Designing a minibinder against a NIPSNAP domain-containing protein

The target is a NIPSNAP domain-containing protein from Comamonadaceae.

Target sequence: MLFEMRTYQLPPSRLKDYLAIYAEKGKSLQCDVLGHLAGCYTTEVGDLNQVIFIWGFSSFEDRMRRRAALADLPAWQAYVAEVAPLFIRQESRLLMPAPFIEA

Starting binder sequence: SGSPAEQRRLIAELARILRRIRAEGKAKVRAAREAGDPLAAYLLIEKFEAEAEKALVYYEKELAEAGLEWHQVKERVDFKMNFDE

All structures and binding outcomes here are computed predictions, not measurements.

1. What does E49S, in the binder's second helix, do to binding? Predicted binding stays about the same, so the starting design remains the best so far. The glutamate forms salt bridges with target R6 and R63 but also lies near the negative charge of target E4, whereas serine has no stable contact. Losing attraction and repulsion together may roughly cancel out.

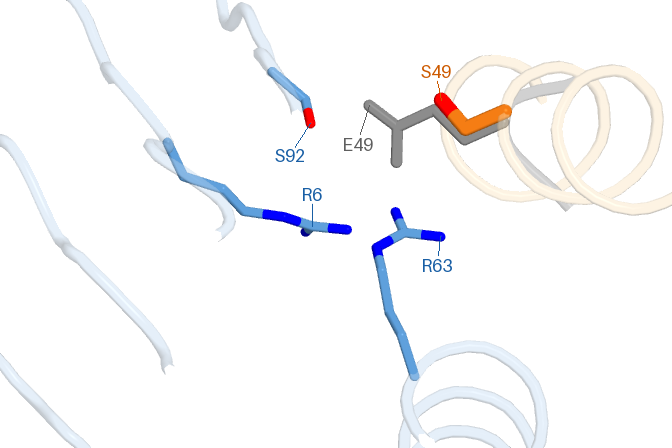
E49S near target R6, R63 and S92, with the old side chain in gray, the new one in orange and target residues in blue. These views use one predicted model apiece and draw its polar contacts as dashes; the description keeps to bonds found in a majority of the models.

2. How does P38N, early in the second helix, fare? It is predicted to bind far better and is carried forward. Proline simply rests against target P85. Asparagine keeps that contact and adds a hydrogen bond to the P85 backbone, a bond that proline cannot donate. This plausibly drives the gain, though other contacts shift too: binder R33 now lies against target I88 and binder L56 against target F60, while binder E49, M81 and N82 lose interactions.

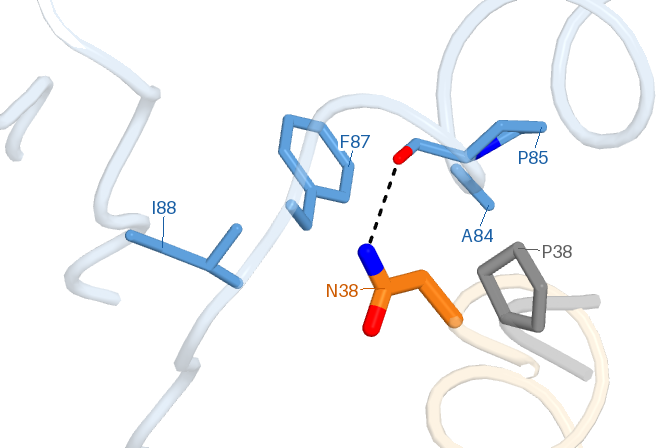
P38N with target A84, P85, F87 and I88.

3. Does D84E, in the binder's C-terminal loop, make a difference? The variant is predicted to bind about as well as the best design so far, and D84 stays. Both acids lie against target R89 and hydrogen bond to the backbone of target Q90. A backbone hydrogen bond from the binder to R89 drops out, but the main arrangement seems to accommodate the longer side chain.

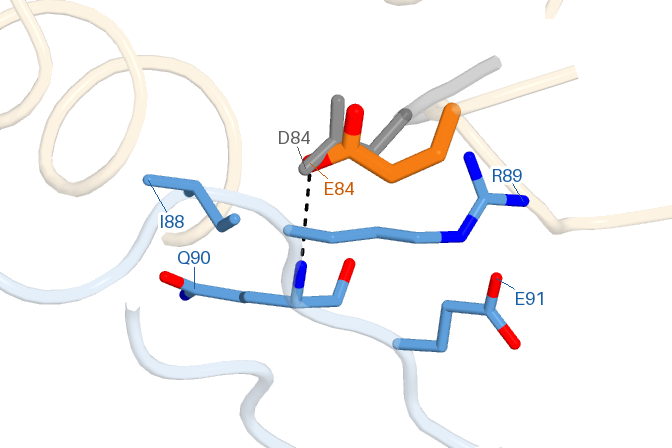
D84E with target I88, R89, Q90 and E91.

4. What follows from K54M, midway along the second helix? The design is predicted to bind better, and the change is kept. Lysine and methionine both only graze target M64, so direct contacts do not explain the result. An uncharged side chain may suit that nonpolar neighbor. Elsewhere, binder E49 regains its salt bridge with target R63, and binder N82 its hydrogen bond to target E91.

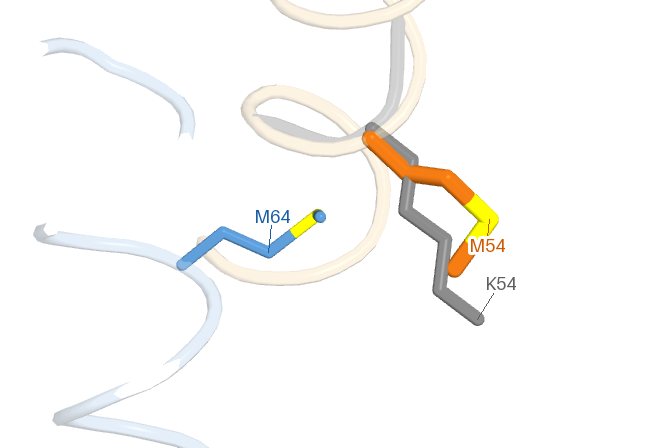
K54M beside target M64.

5. What about E53I, one position earlier? This variant is predicted to bind worse and is set aside. The glutamate lies against target R63 and M64, forming a salt bridge with the first and a hydrogen bond to the backbone of the second. Isoleucine gives up both polar bonds while extending its packing to target F60 and L94. Its branched bulk may nudge the binder out of place, since binder R33 loses its hydrogen bond to target I88 and binder L56 loses touch with target F60.

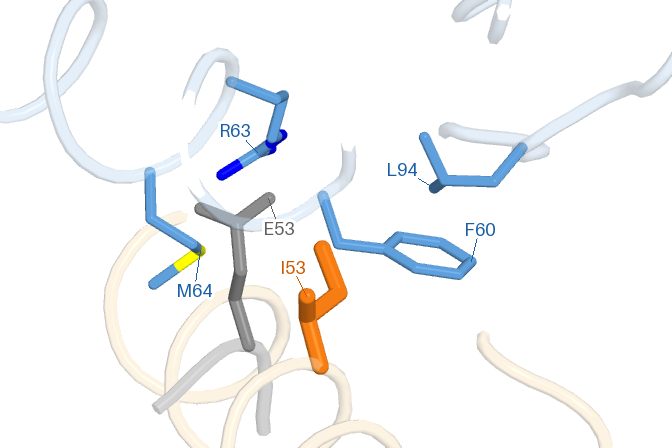
E53I with target F60, R63, M64 and L94.

6. How does the second helix take the added charge of L39E? Predicted binding is essentially unchanged, so L39 stays. Leucine sits against target A81, and glutamate touches both A81 and A84. The carbon stem of glutamate can probably supply the modest packing that these small helical residues allow.

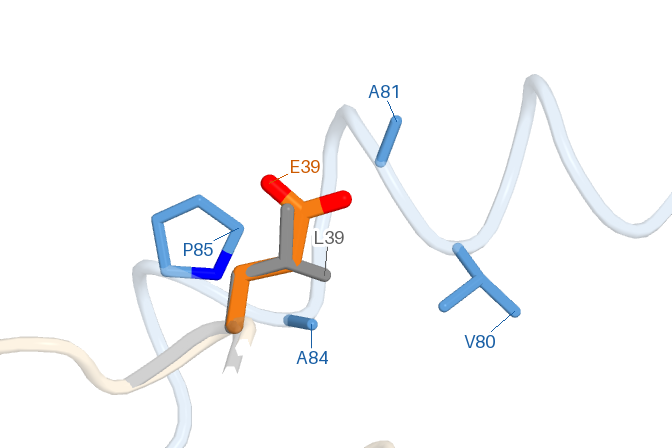
L39E with target V80, A81, A84 and P85.

7. Does M81L, in the binder's C-terminal loop, alter the picture? It is predicted to bind much like the best design so far and is not adopted. Methionine only brushes target R63, S92 and L94, while leucine settles against the strand residues S92 and L94. The closer fit brings no clear benefit, and it comes with the loss of the salt bridge between binder E49 and target R63.

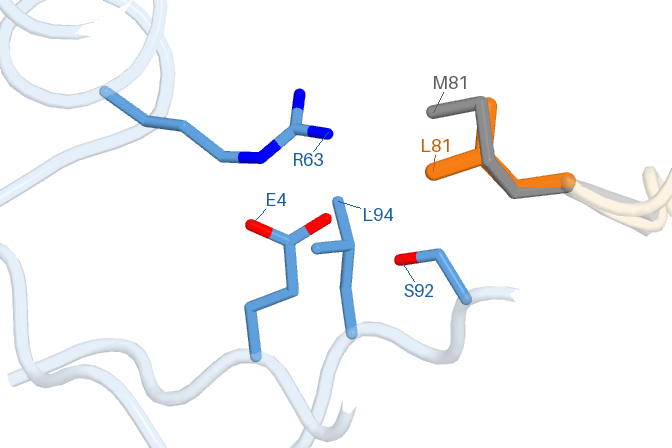
M81L with target E4, R63, S92 and L94.

8. What happens with R33V, in the first helix? The design is predicted to bind far worse, and R33 is retained. Arginine lies against target I88 and hydrogen bonds to the backbone of target F87 and I88. With valine, the binder cannot be placed reliably, so its new contacts are unknown. A short, nonpolar side chain cannot make those hydrogen bonds, which is the likely cause of the drop.

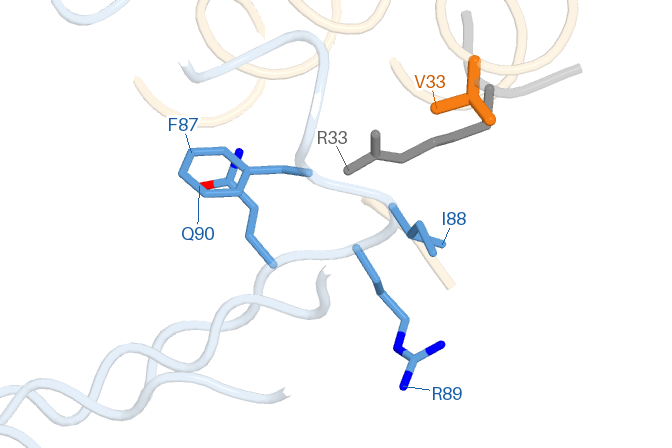
R33V with target F87, I88, R89 and Q90.

9. What does an aromatic ring do in the binder's loop, with M81Y? Predicted binding holds level, and methionine stays. Like leucine, tyrosine rests against target S92 and L94, which methionine only skims. Two quite different shapes give the same outcome, suggesting that snugger packing here adds little.

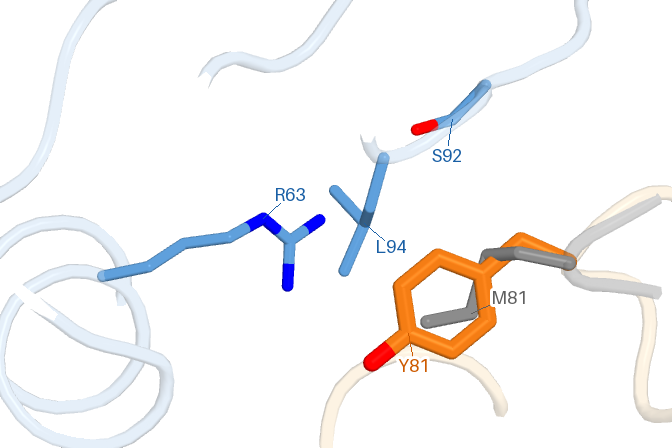
M81Y with target R63, S92 and L94.

10. How does V57W, farther along the second helix, turn out? It is predicted to bind far worse, so V57 remains. Valine nestles against F60, E61 and M64 on a target helix, and tryptophan keeps only E61 and M64. Binder L56 also parts from target F60, and binder K61 loses its salt bridge with target E61. The large ring probably holds apart helices that fit closely around valine.

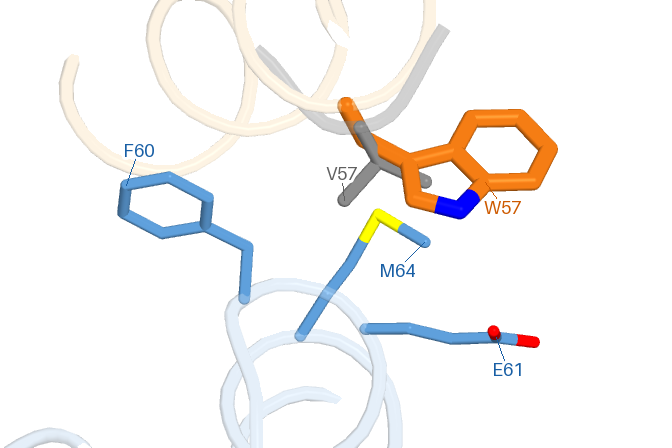
V57W with target F60, E61 and M64.

11. What comes of trimming a second-helix side chain with E53A? The variant is predicted to bind better and becomes the best design so far. Alanine touches only target M64, giving up the glutamate's polar bonds, and salt bridges from binder E46 to target R6 and binder E49 to target R63 also disappear. In exchange, binder M54 now packs against target M64, and the backbone of binder M81 hydrogen bonds to that of target S92. A small, helix-favoring residue may let its neighbors seat more closely.

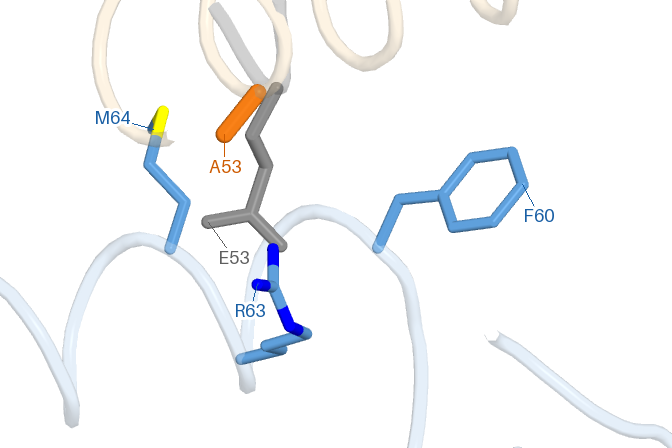
E53A with target F60, R63 and M64.

12. With A53 in place, how does M81Y compare? It is again predicted to bind about equally well and is not kept. Methionine now lies against target L94 and shares a backbone hydrogen bond with target S92. Tyrosine keeps the L94 contact but trades that bond for packing and a hydrogen bond with target R63. The loop appears to have alternative arrangements of similar worth.

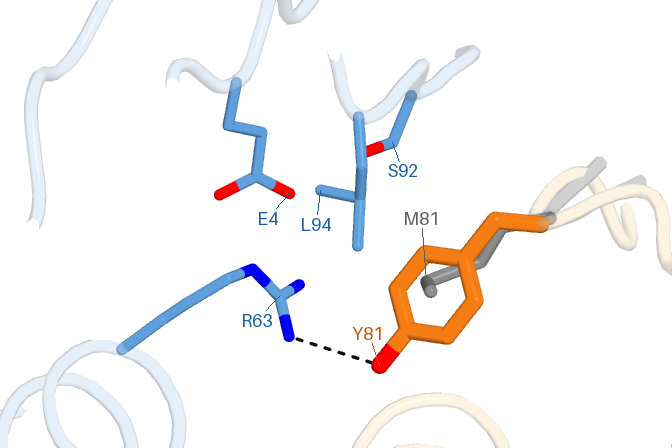
M81Y with target E4, R63, S92 and L94.

13. Where does the modest size increase of A53V lead? The design is predicted to bind worse, so alanine stays. Valine reaches target F60 and R63 as well as M64, and the salt bridges lost by binder E46 and E49 return. Those added contacts do not explain the decline. Both valine and isoleucine branch close to the backbone, which may crowd this spot or suit the second helix poorly.

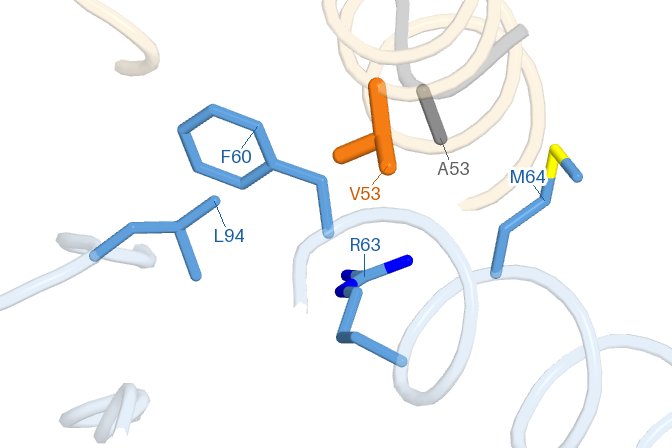
A53V with target F60, R63, M64 and L94.

14. What is the effect of N38R, early in the second helix? Binding is predicted to be about the same, and N38 is retained. Arginine, like asparagine, lies against target P85 and hydrogen bonds to its backbone. Their similar showing suggests that the ability to donate this bond matters more than length or charge.

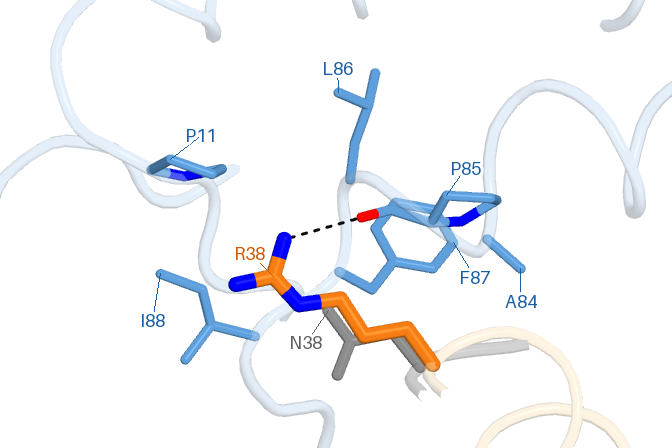
N38R with target P11, A84, P85, L86, F87 and I88.

15. Does ring size matter in the third helix, with W70F? The prediction shows no real change in binding, so W70 stays. Tryptophan and phenylalanine both rest against target F60, and the other contacts hold steady. The smaller aromatic ring seems sufficient for this hydrophobic contact.

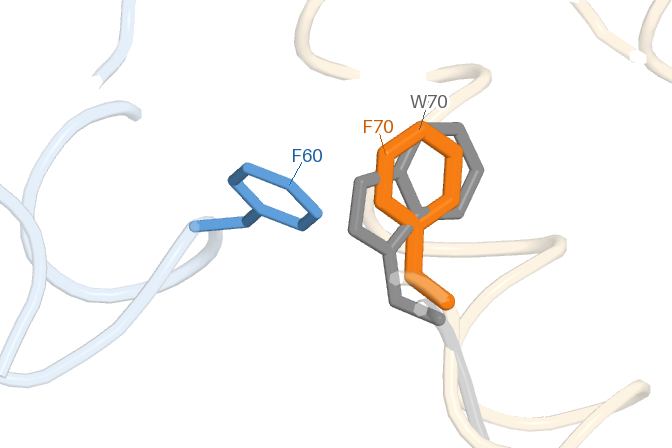
W70F beside target F60.

16. How does the first-helix change R33V fare now that the binder carries A53? Once more it is predicted to bind far worse, and arginine stays. Valine makes no lasting contact with the target, losing the hydrogen bonds to the backbone of target F87 and I88 along with the packing against I88. A large loss in both backgrounds points to R33 as an anchor of the interface.

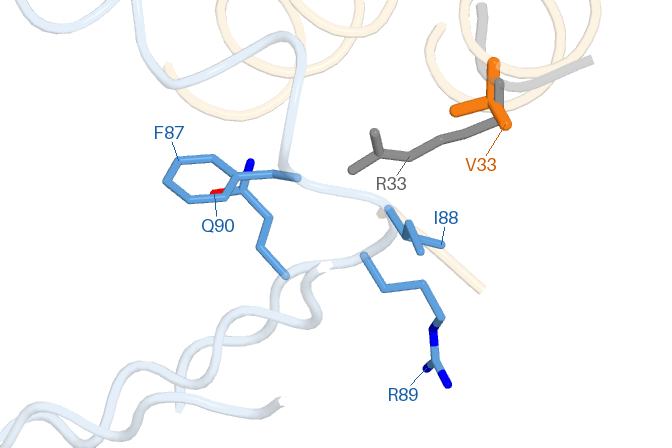
R33V with target F87, I88, R89 and Q90.

The best design overall combines P38N, K54M and E53A. It is predicted to bind far better than the starting design, with a confidently modelled interface.

Final binder sequence: SGSPAEQRRLIAELARILRRIRAEGKAKVRAAREAGDNLAAYLLIEKFEAEAAMALVYYEKELAEAGLEWHQVKERVDFKMNFDE

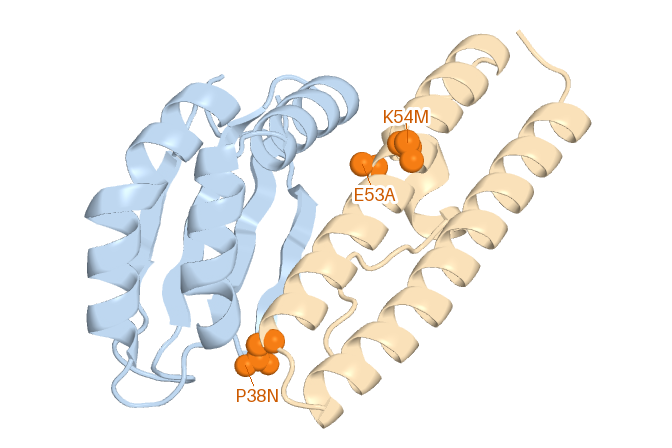
The final complex, with the target in pale blue, the binder in pale orange and the side chains changed by P38N, E53A and K54M as orange spheres.

The predictions favor a binder that offers hydrogen bonds to the target backbone at P85, F87 and I88. That calls for the long reach of arginine at binder position 33 and a donor such as asparagine or arginine at 38. Nearby, binder Y42 lies against target V80, A84, F87 and Q90, though its importance is untested.

Along the target helix bearing F60 and M64, the predictions favor close nonpolar packing, with alanine at binder position 53, methionine at 54 and a compact valine at 57. Either tryptophan or phenylalanine serves at 70, and binder positions 39, 49, 81 and 84 tolerate the alternatives tried.

They disfavor valine at binder position 33, proline at 38, valine or isoleucine at 53, and tryptophan at 57. On this surface, extra contacts and salt bridges alone are a poor guide to predicted binding, and backbone hydrogen bonds and side chains of a fitting size appear to count for more.